Scientist: The target is a bacterial metal ABC transporter ATP-binding protein: MAYGDRLILRDLDVDIPEGQLVALVGPNGSGKSTLLKAILGLITPVSGTVHIGKSGRDPVGFVPQRAVVDWDFPIDVMGVVLMGTYRNLGWWRKPGAAERTRAREALAQVGLSELATTPIGNLSGGQQQRVFVARALAQQTQITLLDEPFAGVDEASEVTILHVLRGMVQQGQTLVVVHHDLETVRQHFDHVIALQQGQVVATGTPEAVLASRATHPSRP

The starting minibinder is: HESYPERLVRRLRAYGADRVRRLPSGRVVEEYPFMDEVILLVTDPDDPEPQGYYVPLEEADDFLEQFQ

Structure prediction before any mutation:
């Protein structure tokens, strides 16, 4: 056990451009989840800083990796999306009419209005992921982090999610997406941050960053 | 038509709380963790209808201190 070697994020000086769809790429273990936690304010980097926009204190929306969700939890689609409508908990805060309206609008944007009372475990993988994208929409934050939002979803759901994410950016939000598929990044993202072994090794446009890595991935 | 809160409470109670506490005020708190959050059902001794709260999981204990 080496305390000096616990550094996950060393020399982390990264600026995340406002109003853009930003991809966070790198191999497993490169520090992507740790960077997400640092942005969420759950951990402090050992050295360096993380800058998002002009102020680093704005609330941050979050879309979790689908694999870590308890899909047997007895919440329905509306319940999950309503979770996104609260801010820091005040003991008098519970969803009201305005929050329910925001939740319904978010569900409509991801095409799930008809499934509002469906338990989340009864959804397809793509629908399950779109529920959490709707939760993020309902949070109405300026910054949203998405942890592998396309993993295990069908192509139609991926297209829907990408469309929603682009709409969020067009409304001025900043999105940071942990993603593995470099072709999707090249085609749909505005900016790339590449991590390796806890350090930022490249930032820039997809063209600039991905040209130096691999321009034609092998077939799986 | 069963309202959203009624449906959620019914399903949560059938699922089973992770933790049930009685506060000094006589309130009963049922805790249902989900992801980075917890659903708290708070039932007053004089009102059988619970009030529900969505709370960040790590803030739940601090939140509940305010009900004493």
């Amino acid at each position: 056990m080496a305390y000096g070697d616990r550094l996950i994020l060393r020399d982390l000086d990264v600026d995340i451009p406002e109003g853009q769809l930003v991809a966070l790429v790198g191999p497993n273990g490169s520090g992507k989840s740790t960077l997400l936690k640092a942005i969420l304010g759950l951990i402090t980097p050992v050295s360096g800083t993380v800058h998002i926009g002009k102020s680093g204190r704005d609330p941050v929306g979050f879309v979790p990796q689908r694999a870590v969700v308890d899909w047997d939890f007895p919440i329905d689609v509306m319940g999950v999306v309503l979770m996104g409508t609260y801010r820091n908990l005040g003991w008098w805060r519970k969803p009201g009419a305005a929050e329910r309206t925001r939740a319904r609008e978010a569900l409509a944007q991801v095409g799930l209005s008809e499934l509002a009372t469906t338990p989340i475990g009864n959804l397809s993988g793509g629908q399950q992921q779109r529920v959490f994208v709707a939760r993020a929409l309902a949070q109405q934050t300026q910054i949203t982090l998405l942890d592998e939002p396309f993993a295990g979803v069908d192509e139609a759901s991926e297209v829907t999610i990408l469309h929603v994410l682009r709409g969020m950016v067009q409304q001025g939000q900043t999105l940071v997406v942990v993603h593995h598929d470099l072709e999707t990044v090249r085609q749909h993202f505005d900016h790339v941050i590449a991590l390796q072994q806890g350090q930022v090794v490249a930032t820039g446009t997809p063209e600039a960053v991905l040209a130096s890595r691999a321009t034609h991935p092998s077939r799986p | 038509h069963e309202s959203y809160p009624e449906r959620l409470v019914r399903r949560l109670r059938a699922y089973g709380a992770d933790r049930v506490r009685r506060l000094p005020s006589g309130r009963v708190v049922e805790e249902y963790p989900f992801m980075d959050e917890v659903i708290l059902l708070v039932t007053d001794p004089d009102d059988p209808e619970p009030q529900g709260y969505y709370v960040p999981l790590e803030e739940a204990d601090d939140f509940l201190e305010q009900f004493q």

Colleague: All structures and outcomes here are computed, so each verdict reflects a predicted interface score, not a measured affinity.

Scientist: What does Tyr15Phe/Tyr32Phe/Glu37Arg do to the binder?

Colleague: It scores below the starting design, our baseline. Tyr15, in helix 1, originally hydrogen-bonds to target Asp70, and both tyrosines lie against target Phe73. Phenylalanine lacks the hydroxyl for that bond, and Arg37 might be repelled by target Arg135. The candidate cannot be placed reliably, so both explanations are inferences.

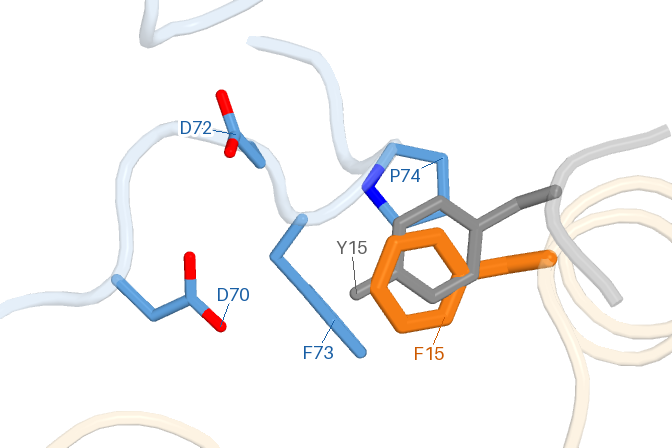
Tyr15Phe, with the old side chain gray, the new one orange, and target Asp70, Asp72, Phe73 and Pro74 blue. Each close-up shows one of several predicted models, with close polar atoms joined by dashes; the text counts only contacts that most of the models share.

Scientist: How about Phe34Leu/Tyr54Lys?

Colleague: It scores far below the baseline, with no dependable binding geometry. Phe34, on strand 2, normally sits among target Val69, Phe73, Ile75, Met83, Ile120 and Phe132, while Tyr54, on strand 4, covers target Met83, Tyr86 and Pro95. Leucine may underfill the first hydrophobic patch, and lysine brings a charge to the second.

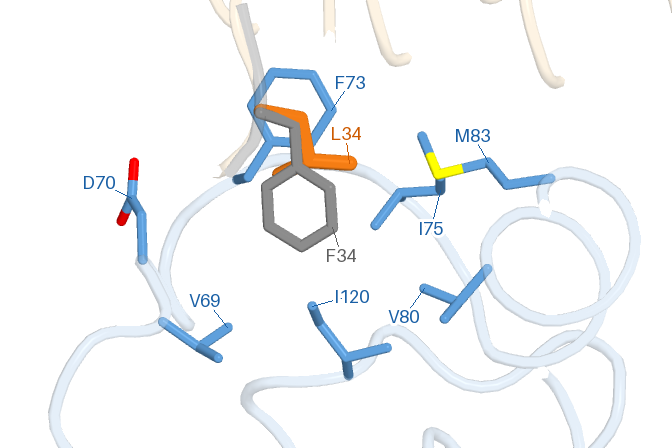
Phe34Leu, laid onto the baseline's pose, among target Val69, Phe73, Ile75, Met83 and Ile120.

Scientist: And Met35Gly/Gln66Glu?

Colleague: That is inferior by the score, and its placement is uncertain. Glycine removes a loop side chain that rests on target Pro64 and Val69, and may also loosen the loop. Gln66, in helix 2, has no consistent contact to lose.

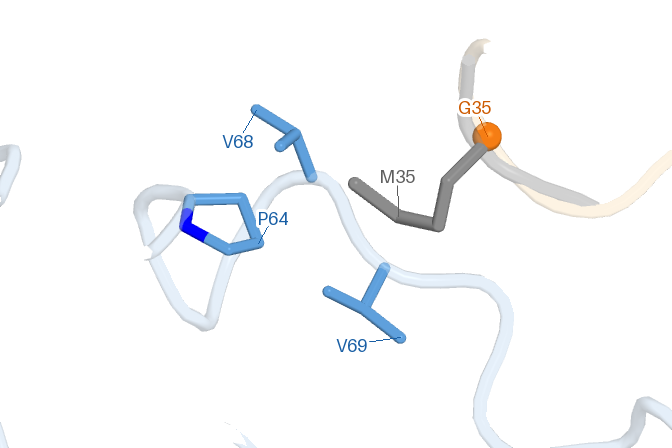
Met35Gly beside target Pro64, Val68 and Val69.

Scientist: What happens with Tyr54Met/Gln66Glu?

Colleague: It scores above the baseline and replaces it. Met54 keeps nonpolar contact with target Met83 and Tyr86 but not Pro95, and Glu66 now meets target Trp92. Binder Tyr4 leaves target Gly79 and Leu82. Either methionine's flexible fit or the new helix 2 contact could explain the gain.

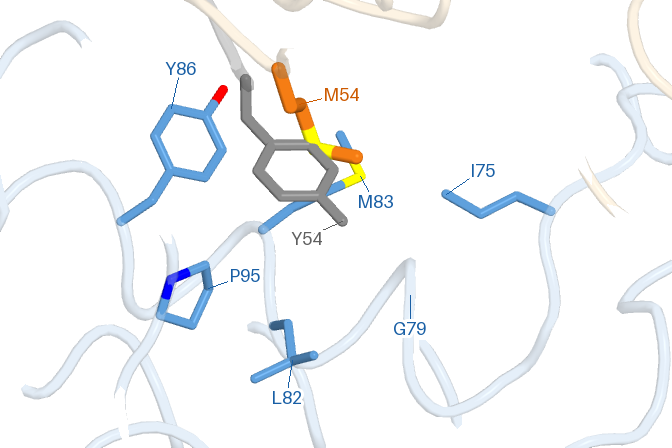
Tyr54Met near target Leu82, Met83, Tyr86 and Pro95.

Scientist: From there, what about Phe34Val/Phe63Trp?

Colleague: It is far inferior by the score, and no convincing complex emerges. Valine is probably too short for the pocket that holds Phe34. In helix 2, Phe63 lies against target Trp91 and Trp92, where a larger ring may fit poorly.

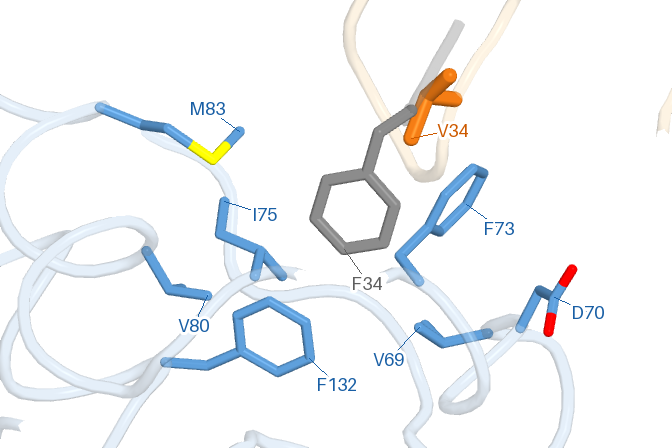
Phe34Val among target Val69, Phe73, Ile75, Met83 and Phe132.

Scientist: How does Met35Gly/Glu59Leu fare?

Colleague: It scores far below the baseline. There, Met35 touches target Pro64 and Phe132, and Glu59, in helix 2, touches target Trp91. Stripping the loop of its hydrophobic side chain is again a plausible cost, but the new arrangement is too uncertain to read.

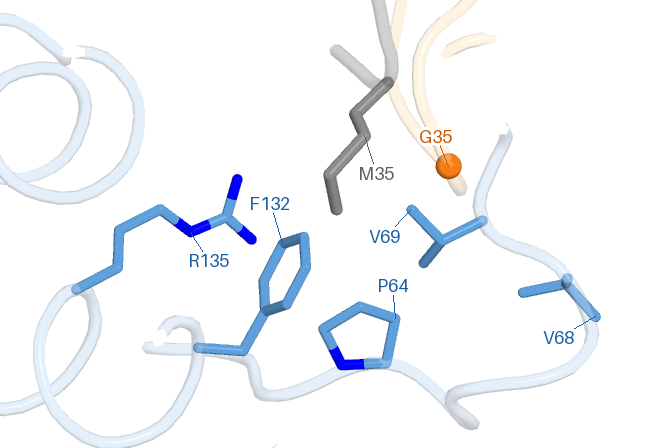
Met35Gly near target Pro64, Val69 and Phe132.

Scientist: What about Tyr15Arg/Asp36Gly/Tyr53Phe?

Colleague: It is inferior by the score. Arg15 forms a salt bridge with target Asp70 and a hydrogen bond to the backbone of target Asp72, while Phe53, on strand 4, reaches target Leu89. However, the binder shifts, and its loop residue 36 loses a salt bridge to target Arg87. That loss may outweigh the gains.

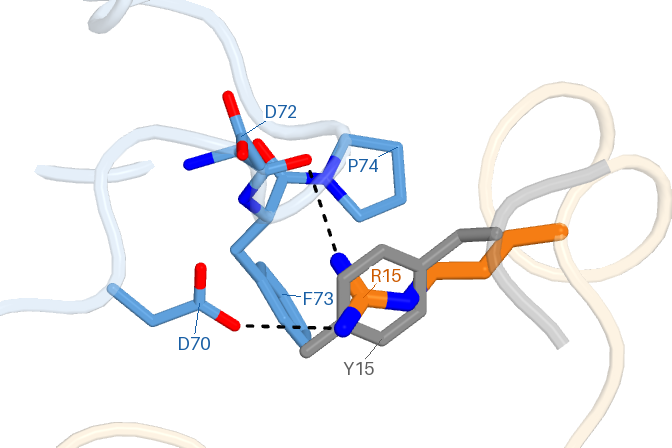
Tyr15Arg beside target Asp70, Asp72, Phe73 and Pro74.

Scientist: And Pro33Asn/Tyr53Asp?

Colleague: This scores far below the baseline and has no trustworthy pose. Contacts don't explain it, since Pro33 only grazes target Phe73 and Tyr53 has no regular partner. Both lie in strands, which aspartate suits poorly, so the binder's own fold may suffer.

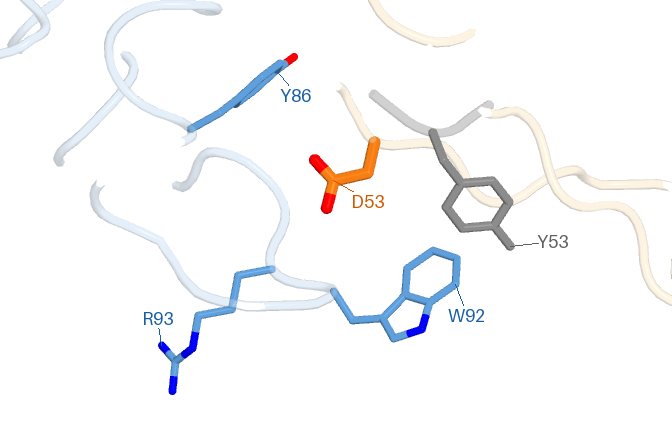
Tyr53Asp near target Tyr86, Trp92 and Arg93.

Scientist: What comes of Pro5Trp/Tyr15Arg/Glu37Phe?

Colleague: It is superior by the score, and all three carry forward. Arg15 replaces the hydrogen bond to target Asp70 with a salt bridge, staying against target Phe73 and Pro74. On strand 3, Phe37 gives up a salt bridge to target Arg87 but lies across target Met83, Tyr86 and Arg87. Trp5, in helix 1, just brushes target Lys94. The broader packing and the new charge pair may both contribute.

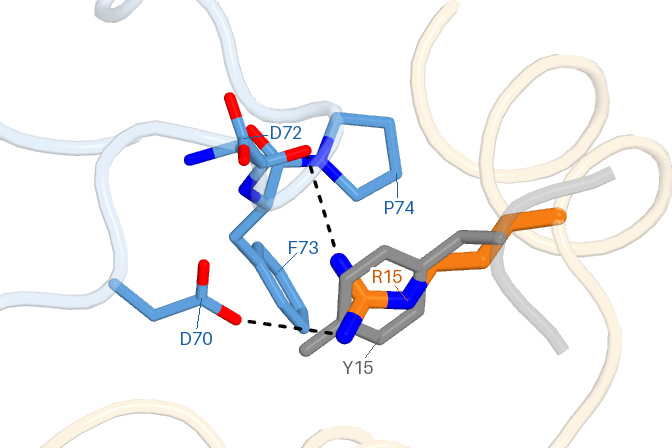
Tyr15Arg with target Asp70, Asp72, Phe73 and Pro74.

Scientist: How does Leu8Gln/Phe34Val compare?

Colleague: It scores far below the new baseline. Gln8, in helix 1, gains a hydrogen bond to target Asp76. Val34 keeps target Phe73, Ile75 and Met83 but no longer reaches target Val69, Asp70, Ile120 or Phe132. New polar contacts apparently cannot make up for a partly emptied pocket.

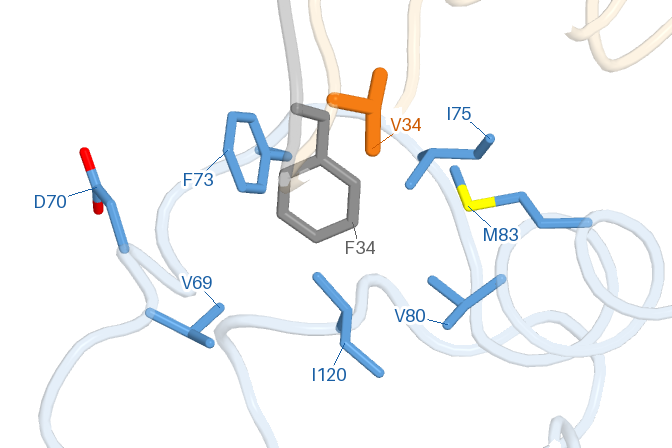
Phe34Val among target Val69, Phe73, Ile75, Met83 and Ile120.

Scientist: And Tyr4Leu/Phe34Val/Asp36Trp?

Colleague: It is far inferior by the score, with no reliable placement. Besides shrinking residue 34, it removes the charge that pairs Asp36 with target Arg87 and Arg135, and either could be costly. Tyr4, in helix 1, has no stable contact in this baseline.

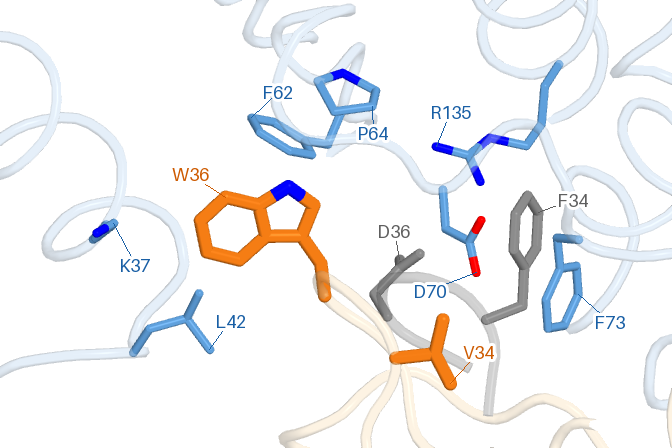
Phe34Val/Asp36Trp near target Phe62, Pro64, Phe73 and Arg135.

Scientist: What if two tyrosines return, with Arg15Tyr/Met54Tyr?

Colleague: The candidate scores about level with the baseline, which stays. Tyr15 hydrogen-bonds to target Asp70 in place of the salt bridge, and Tyr54 keeps target Met83 while trading Tyr86 for Pro95. Binder Glu59 and Asp62 leave target Trp91. Both residue pairs seem to serve, though opposing effects could be cancelling.

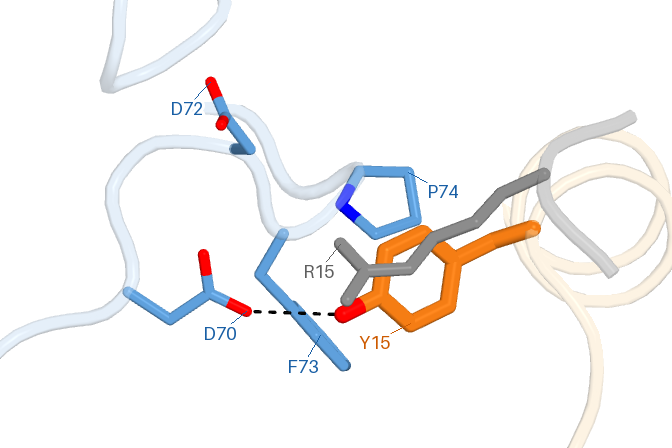
Arg15Tyr beside target Asp70, Phe73 and Pro74.

Scientist: What about Gly52Pro/Tyr53Phe?

Colleague: It scores above the baseline and takes its place. On strand 4, Gly52 only skims target Lys94, whereas Pro52 hydrogen-bonds to it through the backbone. Phe53 rests on target Trp92 as the tyrosine does. Proline may hold the backbone in a useful shape, although its effect cannot be separated from losing the neighboring hydroxyl.

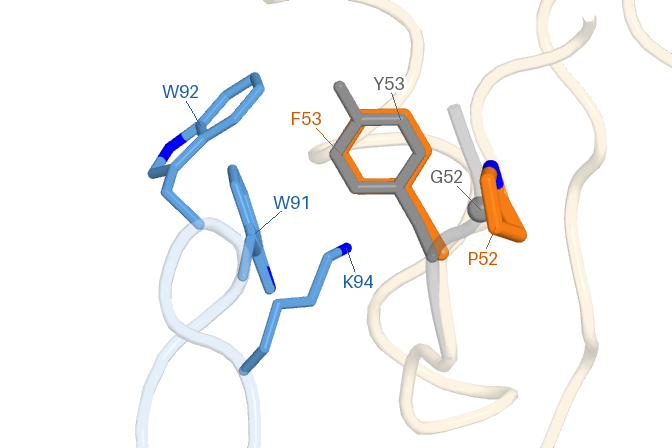
Gly52Pro/Tyr53Phe near target Trp91, Trp92 and Lys94.

Scientist: How does Phe34Leu/Glu59Trp do?

Colleague: It scores far below the baseline, and its position on the target is unresolved. Leucine is hydrophobic but lacks the broad ring that seems to fill the pocket. Trp59 also removes the carboxylate at a position that hydrogen-bonds to target Trp91.

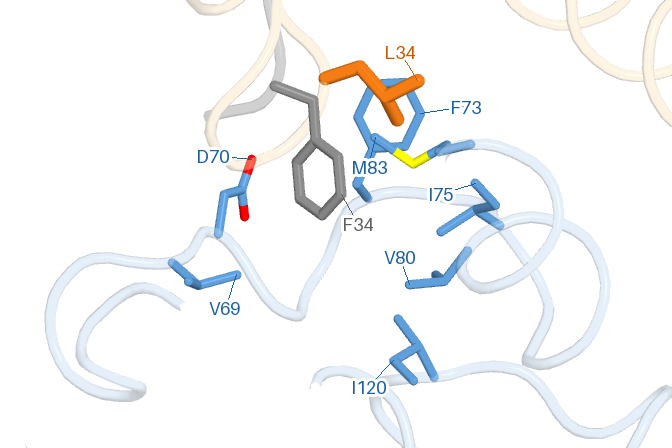
Phe34Leu among target Val69, Phe73, Ile75, Met83 and Ile120.

Scientist: And Leu8Phe/Pro33Gln/Met54Phe?

Colleague: It is superior by the score and becomes the baseline. Phe8 settles against target Ile75, whereas leucine only grazes target Pro74. Phe54 keeps target Met83 and exchanges Tyr86 for Leu82 and Pro95, while residue 33 remains peripheral. Binder Tyr4 gains hydrogen bonds to target Asp76 and the Gly79 backbone, and binder Trp5 meets target Leu82. This wider coverage plausibly outweighs losses that include Arg15's salt bridge.

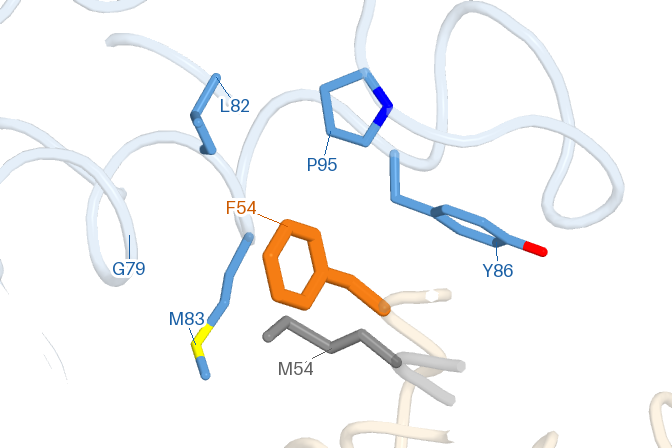
Met54Phe near target Leu82, Met83, Tyr86 and Pro95.

Scientist: What does Phe8Arg/Phe54Leu do?

Colleague: It is far inferior by the score. Arg8 hardly reaches target Pro74 and Ile75, Leu54 retains only target Met83, and binder Trp5 loses target Leu82 and Pro95. Replacing the rings with a charged side chain and a smaller one appears to break up a shared hydrophobic surface.

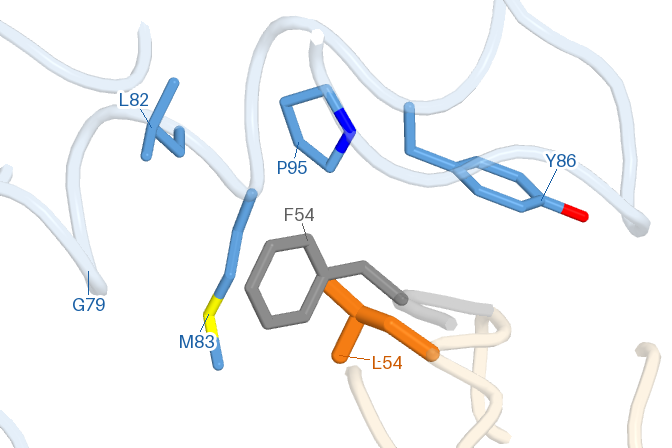
Phe54Leu beside target Leu82, Met83 and Pro95.

Scientist: How about Arg15Ser/Pro52Asn/Phe54Tyr?

Colleague: That scores far below the baseline. The short Ser15 keeps target Pro74 but loses Phe73, and Asn52 only brushes target Lys94, where proline sits snugly. Tyr54 trades target Pro95 for Tyr86. Since tyrosine is tolerated there in an earlier candidate, I suspect the other substitutions more.

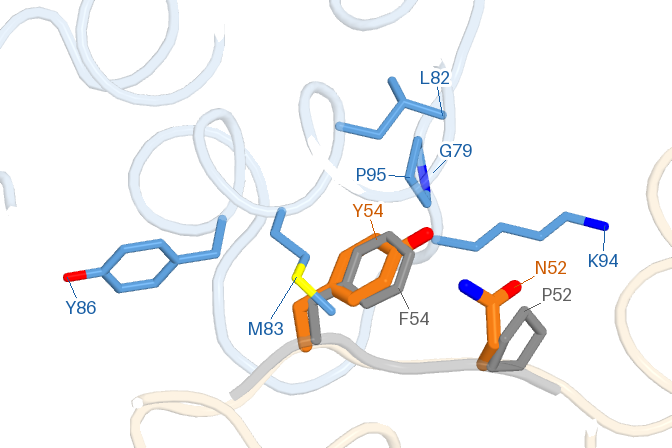
Pro52Asn/Phe54Tyr near target Leu82, Met83, Tyr86, Lys94 and Pro95.

Scientist: And Asp36Gly/Phe54Leu?

Colleague: It is far inferior by the score. Gly36 loses both the contact with target Phe62 and the salt bridge to target Arg135. Leu54 touches target Met83 and Tyr86 but not Leu82 or Pro95, and binder Trp5 also leaves target Leu82. New contacts from binder Phe34 and Met35 apparently fail to compensate.

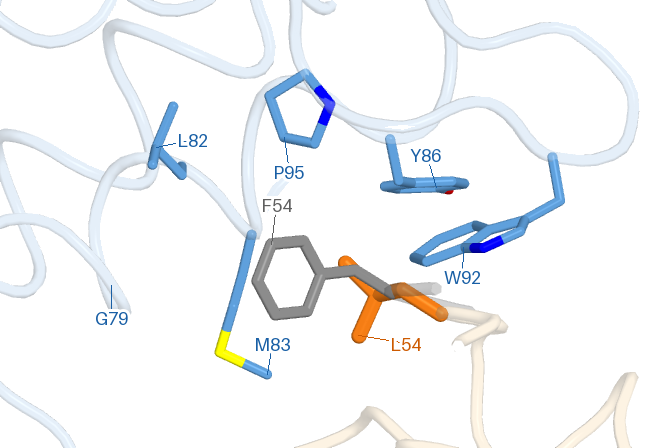
Phe54Leu near target Leu82, Met83, Tyr86 and Pro95.

Scientist: Which design is best overall?

Colleague: The one carrying Pro5Trp/Leu8Phe/Tyr15Arg/Pro33Gln/Glu37Phe/Gly52Pro/Tyr53Phe/Tyr54Phe/Gln66Glu. It scores far above the start, and its interface is predicted with confidence.

Its sequence is: HESYWERFVRRLRARGADRVRRLPSGRVVEEYQFMDFVILLVTDPDDPEPQPFFVPLEEADDFLEEFQ

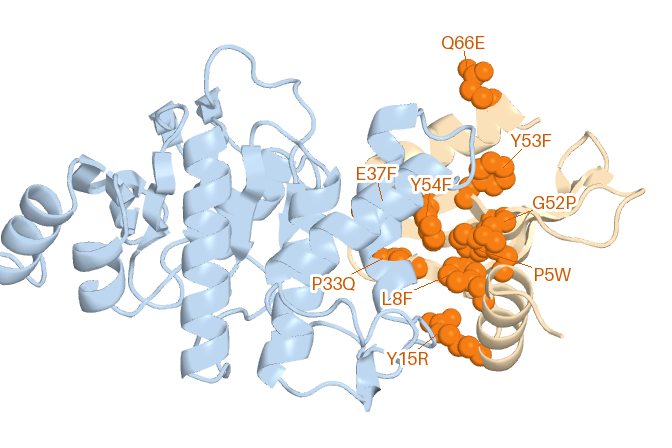
The final complex, with the target pale blue, the binder pale orange, and side chains that differ from the start as orange spheres.

Scientist: So what does this target want from a binder?

Colleague: The predictions favor a broad aromatic face anchored by binder Phe34, in the pocket of target Val69, Phe73, Ile75, Met83, Ile120 and Phe132. Binder Leu12, Tyr32 and Ile39 add cover for target Phe73. Rings at binder positions 5, 8, 37 and 54 spread the face over target Ile75, Leu82, Met83 and Pro95, while binder Phe53, Phe63 and Phe67 meet the target's Trp91 and Trp92 loop.

Around that face, they favor a hydrophobic Met35 by target Pro64, an acidic Asp36 by target Arg135, and Pro52 by target Lys94. Binder position 15 appears to need a side chain long enough to lie on target Phe73 and Pro74, such as arginine or tyrosine.

They disfavor candidates with leucine or valine at binder position 34, glycine at 35, loss of aspartate at 36, leucine or lysine at 54, glutamine or arginine at 8, or aspartate at 53. Because the substitutions always come in groups, each preference is an inference, and keeping Phe34 has the most consistent support.